The binder, an antibody Fv, covers a surface of a Flavobacteriales host attachment protein where the C-terminal helix lies beside strands and their adjoining loops. Nonpolar side chains mingle here with acidic and basic ones.

Target: MSDKKLAGLWLDGNKAVVVKNHDAQNAFKFFLCSPVKATVQHGNSNENTGNNAEQTNKIKFFKEIAHLLTNSEEVYITGPGQIQEELKSYLHDTPQFKNLKLTLDTAQQMSDEQVLEAVKSHFGE

Starting design: VH: EVQLVQSGAEVKKPGSSVKVSCKASGYTFTKHYMHWVRQAPGQGLEWIGEILPLVDITKYNQKFKDRATLTVDKSTSTAYMELSSLRSEDTAVYYCARMLRRGSYSRADVWGQGTLVTVSS VL: DIQMTQSPSSVSASVGDRVTITCKASQSINNYLAWYQQKPGKSPKLLIYKANNLGSGVPSRFSDSGSGTDFTLTISSLQPEDFATYFCQQLYSPPFTFGGGTKVEIK

The two are predicted to dock like this:
Amino acid sequence: MSDKKLAGLWLDGNKAVVVKNHDAQNAFKFFLCSPVKATVQHGNSNENTGNNAEQTNKIKFFKEIAHLLTNSEEVYITGPGQIQEELKSYLHDTPQFKNLKLTLDTAQQMSDEQVLEAVKSHFGE
Amino acid sequence: EVQLVQSGAEVKKPGSSVKVSCKASGYTFTKHYMHWVRQAPGQGLEWIGEILPLVDITKYNQKFKDRATLTVDKSTSTAYMELSSLRSEDTAVYYCARMLRRGSYSRADVWGQGTLVTVSS
Amino acid sequence: DIQMTQSPSSVSASVGDRVTITCKASQSINNYLAWYQQKPGKSPKLLIYKANNLGSGVPSRFSDSGSGTDFTLTISSLQPEDFATYFCQQLYSPPFTFGGGTKVEIK
């Protein structure tokens, strides 16, 4: 059983599935948070306007994820591509997370239950 | 009792590939990371990578990223390590090891017997 | 990559001697360290992890200490079965690197 506040997640460009063992009634048991969904921009818009809205939406997406990660001491980030590296950079640039231990892995999309079990396996819970 | 039983020794030519198997028994195969480690003759231990069988999450030592492939067969509780484009310096004993990951309590608690891979012309 | 510098590379000792082996990490690894024993022709065996947690069947003459970057394995009274090579491994950040090993030999 861990004494540390831990979190893990899987994300792609559309959603994040977040799991943590803190900030709930059952302290230090892992649970699934409510999913975080990204706003998807249509590809038919003007390229300059679409790029600005897409970046704004991505930052909002990362802010919602970061809010769920508040008070975590270690975070495990998974995803199928490059977006987990982008989230890592976002968190590193955020003073609140400067002491946060981050671990990244590449993973194809998983069910919510698989995310829960993978995070538990990663932390040995 | 937890056991990891590896495939037998192999002799390979440079440029070929090898696939070493590791059959696990005595524990829930899908819940624990499997690590792969090698040891050249008279040398130390070198971490190759890891796989979580439940969801096929892999991580590789960058040295092997383009040549090593870790897979599992969950139905037979067997892990595989494939190394391609073999060179003479890949001659080593290859080990699988069960990793109990738990923060600072992490450790490789059970090891396979090792598989000697010899790369020579 | 986190480098693990293990010393000495070998030590000659007699039964009953106290043997000390050190590992130094190139950065803090927050006690994410395990020690392994390897006898000739055999696979490594887990010896100790985090602050004197002994592996299965490991006798109490083995202990470890240290924190941050500097770690020590001690064999308080060397026995004939302890002549082997010893490795540390950091498990803080991948690649999960090993020390170069310390061979404990009969003097």

Every structure and outcome here is computed, so each verdict rests on a prediction rather than an assay. Each mutant is made from, and compared with, the best design so far, called the template. Numbering is sequential along each chain. Binder residues are marked VH or VL, and all others belong to the target.

## VH Thr58His

When VH Thr58His enters the binder, predicted affinity falls. The CDR-H2 threonine only grazes Asp105 and Thr106, and the mutant cannot be placed reliably on the target. Such faint contacts do not explain the loss, and threonine stays.

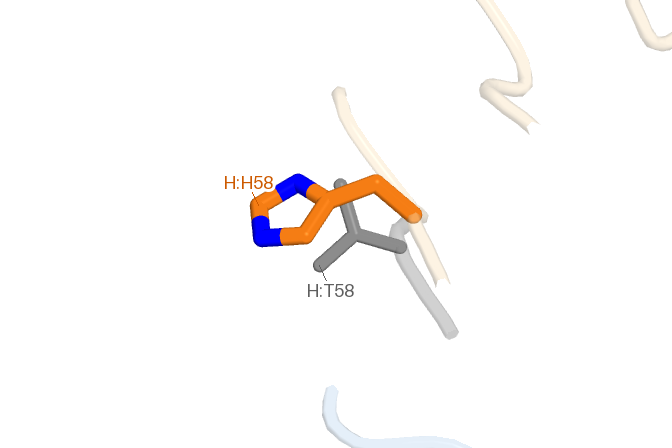
VH Thr58His is shown with the old side chain gray and the new one orange; target residues, blue in close-ups, are too distant to appear here. Throughout, dashed lines are the polar contacts of just the one model drawn; the text follows the consensus of the predictions, so the two can differ.

## VH Lys59Asn

VH Lys59Asn is expected to leave the binder holding the target far less tightly. The CDR-H2 lysine forms a salt bridge with Asp105 and a hydrogen bond to the Leu104 backbone. Asparagine, shorter and neutral, probably cannot replace them. No dependable pose emerges, and the template stands.

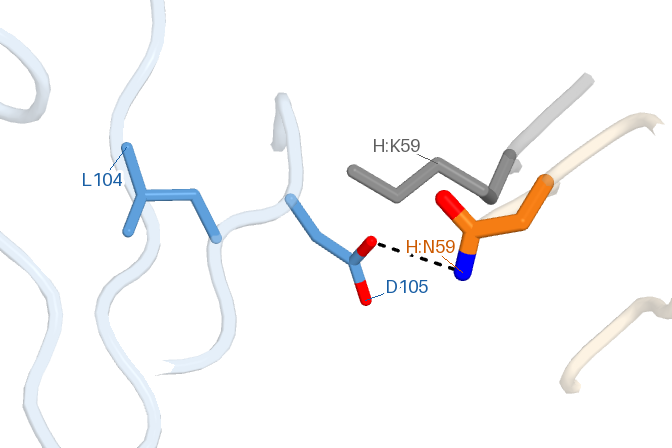
VH Lys59Asn is shown with target Leu104 and Asp105.

## VH Arg107Trp

The mutant with VH Arg107Trp is a stronger predicted binder and becomes the template. Neither side chain at this CDR-H3 position touches the target steadily. Elsewhere, VH Tyr33 gains a hydrogen bond to His122, and VH Arg101 bonds to the His122 backbone while losing its backbone bond with Gly124. VH Gly103 now pairs with the Phe123 backbone. Tryptophan may act indirectly, by reshaping the loop.

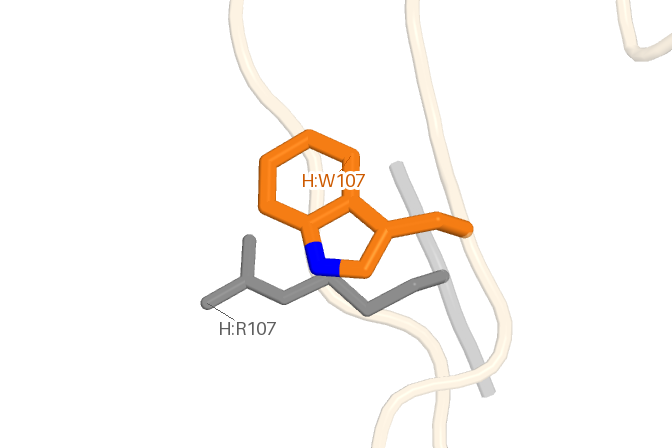
VH Arg107Trp is shown with no target residue near enough to draw.

## VH Tyr33Lys

With VH Tyr33Lys in place, computed affinity falls sharply. The CDR-H1 tyrosine rests against His122 and hydrogen-bonds to it and to Tyr76. A flexible, charged lysine has neither ring nor hydroxyl, which may be why the mutant finds no convincing pose. Tyrosine is retained.

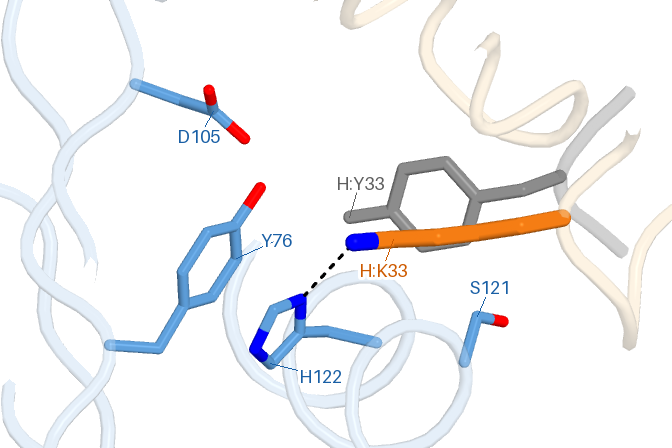
VH Tyr33Lys is shown among target Tyr76, Asp105, Ser121 and His122.

## VH Val55Ile

VH Val55Ile is predicted to loosen binding greatly. The CDR-H2 valine lies against Met110, and isoleucine keeps its nonpolar character while adding a carbon. The space may be too tight for that addition, although the mutant complex is too uncertain to show a clash. Valine stays.

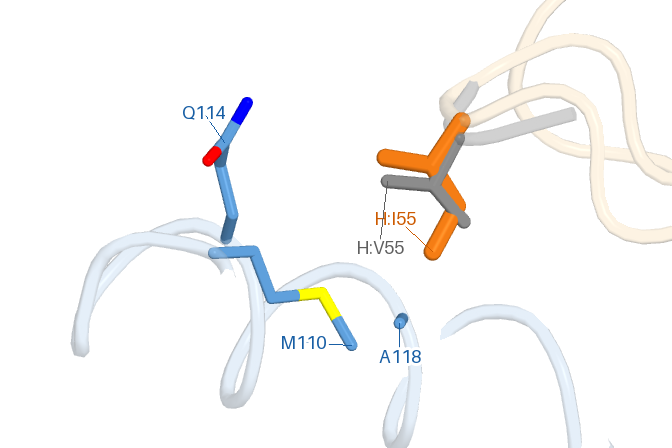
VH Val55Ile is shown with target Met110, Gln114 and Ala118.

## VH Gly103Met

The design carrying VH Gly103Met is a far stronger predicted binder and takes over as the template. Glycine offers only a backbone hydrogen bond with Phe123. Methionine keeps it, adds another with the Gly124 backbone, and leans on Asp3.

Nearby, VH Ser104 gains a backbone bond with Phe123, and VH Tyr105 meets Lys4. In exchange, VH Ser104 gives up its backbone bond to Glu74 and its contact with Lys101, and VH Arg101 stops packing against His122. The gain plausibly reflects fuller backbone pairing between CDR-H3 and the end of the target helix.

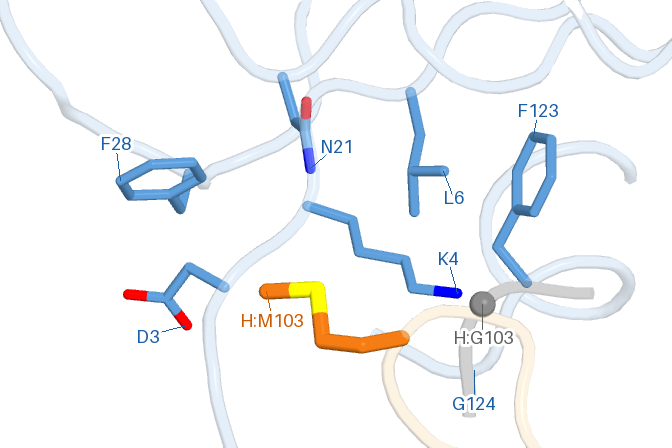
VH Gly103Met is shown with target residues including Asp3, Lys4, Phe123 and Gly124.

## VH Ile57Val

When VH Ile57Val is introduced, modelled affinity drops steeply. The CDR-H2 isoleucine sits against Asp105 and Ala107, and valine may be too short to fill that space. The mutant has no trustworthy pose, and the template is unchanged.

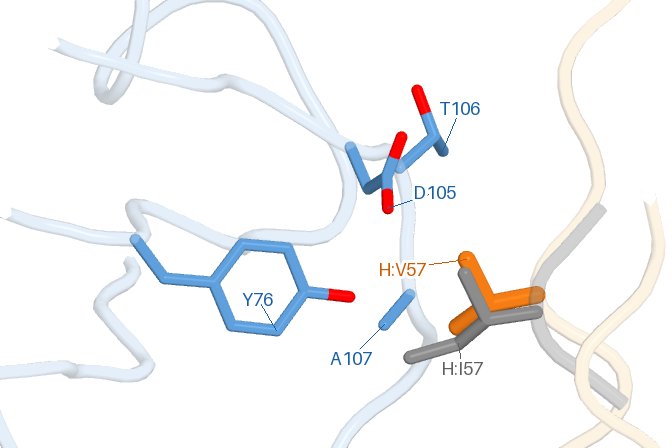
VH Ile57Val is shown beside target Tyr76, Asp105, Thr106 and Ala107.

## VL Tyr92Asn

VL Tyr92Asn is expected to leave binding much weaker. The CDR-L3 tyrosine lies against Lys101 and hydrogen-bonds to it through the backbone. Asparagine keeps only the bond, suggesting that the ring's broad surface matters. CDR-H3 picks up packing contacts, but VH Met103 loses its backbone bond with Gly124. The mutation is dropped.

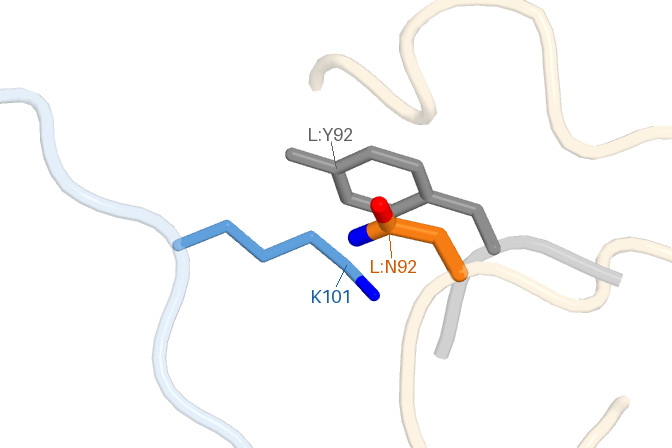
VL Tyr92Asn is shown with target Lys101.

## VH Ser104Tyr

The mutant with VH Ser104Tyr is a far weaker predicted binder than the template. Like serine, tyrosine hydrogen-bonds to Glu74, and it also presses against Lys4, Glu74 and Phe123. However, this position's backbone bond with Phe123 disappears, and VH Tyr105 loses Lys4. The bulky ring seems to gain contact at the expense of the loop's fit, and serine stays.

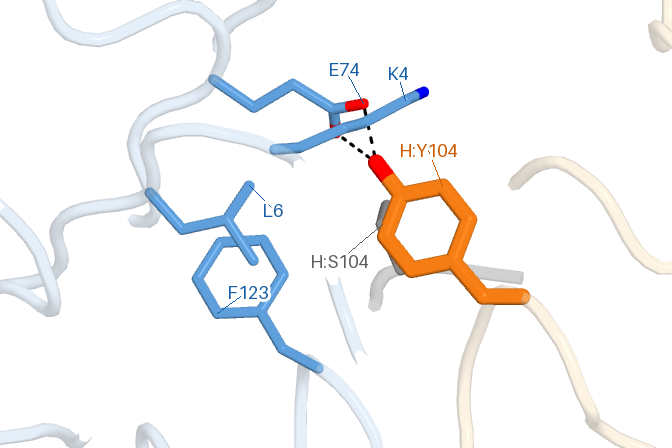
VH Ser104Tyr is shown among target Lys4, Leu6, Glu74 and Phe123.

## VL Leu91Ala

Putting VL Leu91Ala into the binder lowers predicted affinity greatly. Neither residue at this CDR-L3 position makes lasting contact with the target. Yet VH Tyr33 loses its hydrogen bond to His122, VH Met103 its backbone bond with Gly124, and VH Ser104 its backbone bond with Phe123, despite some new CDR-H3 packing. Leucine may support the VH loops from behind, and it is kept.

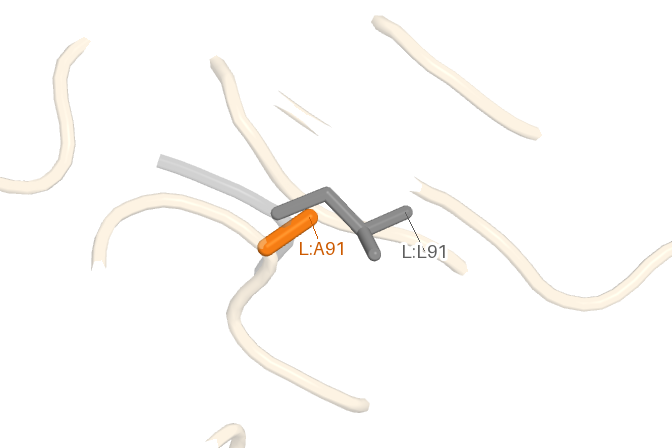
VL Leu91Ala is shown with no target residue within drawing range.

## VH Arg102Tyr and VL Asn31Lys

Together, VH Arg102Tyr and VL Asn31Lys are predicted to tighten binding, and both join the template. In CDR-H3, tyrosine preserves arginine's contact with Met1 and also reaches Glu125, touching both ends of the target chain. The CDR-L1 position has no persistent target contact before or after. The added packing could explain the gain, but neither mutation is tested alone.

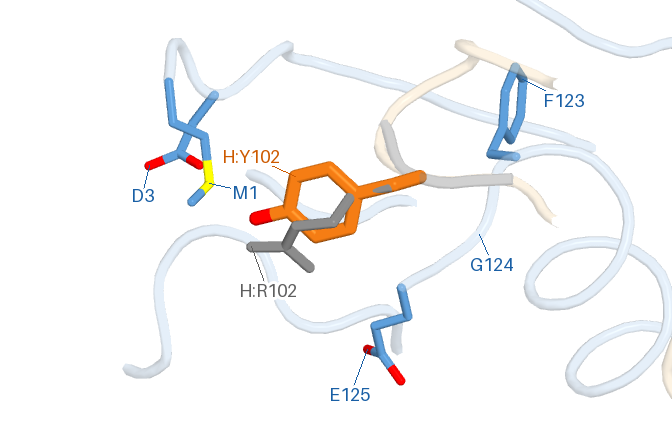
VH Arg102Tyr is shown with target Met1, Asp3, Phe123, Gly124 and Glu125.

## VH Leu54Ile

The design with VH Leu54Ile is a weaker predicted binder than the template. Both isomers touch Glu117 from CDR-H2. VH Val55 trades Gln114 for Ala118, VH Tyr102 loses Met1, and VL Tyr32 stops packing against Lys4, while CDR-H3 gains contacts with His122 and Phe123. These mixed changes offer no clear cause, and leucine remains.

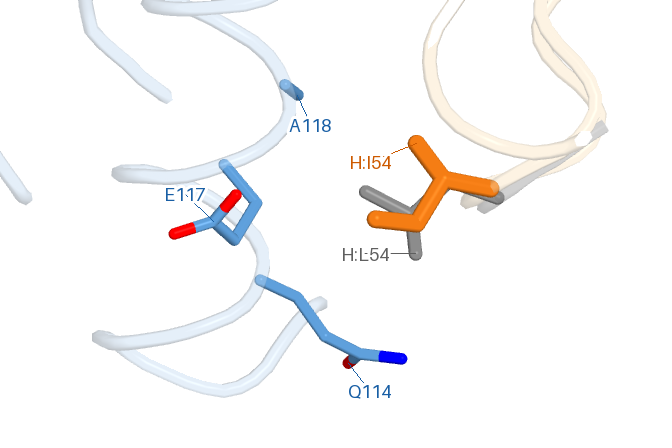
VH Leu54Ile is shown beside target Gln114, Glu117 and Ala118.

## VH Tyr102Gly and VH Ser104Tyr

When VH Tyr102Gly and VH Ser104Tyr go in together, computed affinity falls steeply. Glycine removes the ring that touches Met1 and Glu125, while tyrosine replaces the serine bonded to Glu74 and the Phe123 backbone. No reliable complex results. VH Ser104Tyr alone is already damaging in the preceding template, so glycine's share is unknown. Neither is kept.

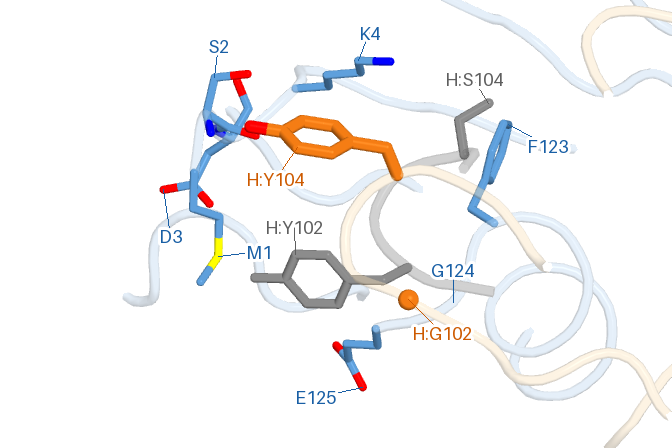
VH Tyr102Gly and VH Ser104Tyr are laid onto the earlier design's pose, with target residues including Met1, Lys4, Phe123 and Glu125.

## VH Tyr33Leu and VL Tyr92Phe

VH Tyr33Leu with VL Tyr92Phe is expected to leave the binder far more loosely attached. VH Tyr33 lies against Ser121 and His122 and forms a hydrogen bond to His122 that a leucine side chain cannot make. VL Tyr92, which contacts Lys101, loses only its hydroxyl. The mutant's placement is uncertain, and the two effects cannot be separated. Both tyrosines stay.

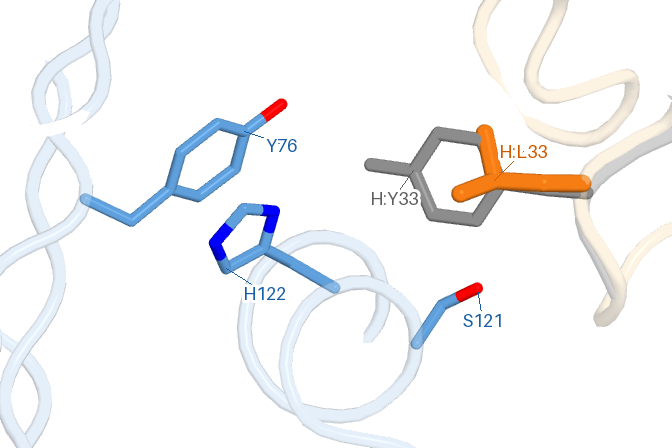
VH Tyr33Leu is shown with target Tyr76, Ser121 and His122.

## VH Lys31Gly

The mutant bearing VH Lys31Gly is a weaker predicted binder and is set aside. The backbone hydrogen bond from this CDR-H1 position to Ser121 survives, and VH Arg101 even gains a bond to His122. The contacts do not account for the loss, though added flexibility or the missing positive charge might.

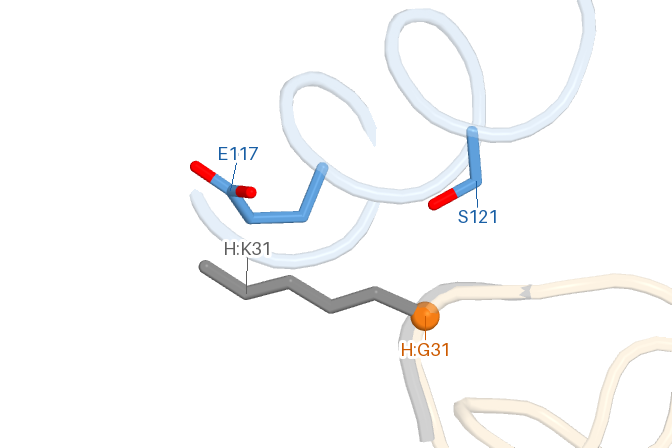
VH Lys31Gly is shown beside target Glu117 and Ser121.

## VH Tyr105Val

With VH Tyr105Val in the binder, modelled affinity drops sharply. The CDR-H3 tyrosine rests against Lys4, whereas valine makes no stable target contact. VL Tyr32 also stops packing against Lys4, VH Tyr102 loses Glu125, and VH Met103 loses its backbone bond with Gly124. The ring appears to steady the surrounding interface, and it is retained.

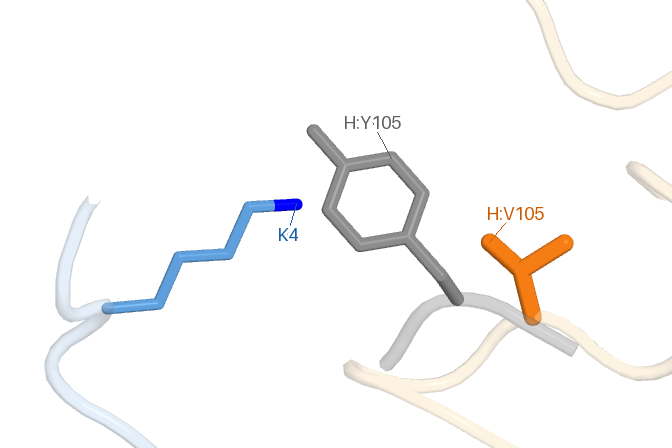
VH Tyr105Val is shown with target Lys4.

## What the predictions favor

The best design carries VH Arg102Tyr, VH Gly103Met, VH Arg107Trp and VL Asn31Lys, and is predicted to bind far better than the starting design, with a confidently modelled interface.

Final design: VH: EVQLVQSGAEVKKPGSSVKVSCKASGYTFTKHYMHWVRQAPGQGLEWIGEILPLVDITKYNQKFKDRATLTVDKSTSTAYMELSSLRSEDTAVYYCARMLRYMSYSWADVWGQGTLVTVSS VL: DIQMTQSPSSVSASVGDRVTITCKASQSINKYLAWYQQKPGKSPKLLIYKANNLGSGVPSRFSDSGSGTDFTLTISSLQPEDFATYFCQQLYSPPFTFGGGTKVEIK

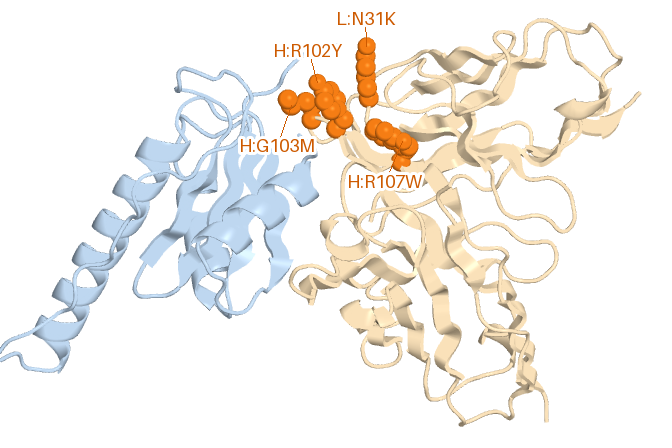
The whole final complex is shown with the target pale blue, the binder pale orange, and side chains that differ from the start as orange spheres.

Along the target's helix and adjacent strand, the predictions favor keeping the starting residues. VH Tyr33 supplies a ring and hydroxyl for His122, and VH Lys59 a long, positive side chain for Asp105. VH Leu54, VH Val55 and VH Ile57 provide nonpolar shapes for which even the close relatives tried are poorer substitutes. VL Tyr92 lays a ring against Lys101.

Near the target's termini, the predictions favor a CDR-H3 that pairs its backbone with Phe123 and Gly124. This works best with VH Met103, a small polar VH Ser104 beside Glu74, and an aromatic VH Tyr105 against Lys4. VH Tyr102 spans Met1 and Glu125, although its benefit is seen only together with VL Asn31Lys.

The predictions disfavor crowding VH position 104, stripping the contact rings, removing the salt bridge, or placing glycine at VH position 31. They also caution against treating residues with little or no target contact as free to vary: VH Thr58, VH Trp107 and VL Leu91 are each preferred to the alternative examined.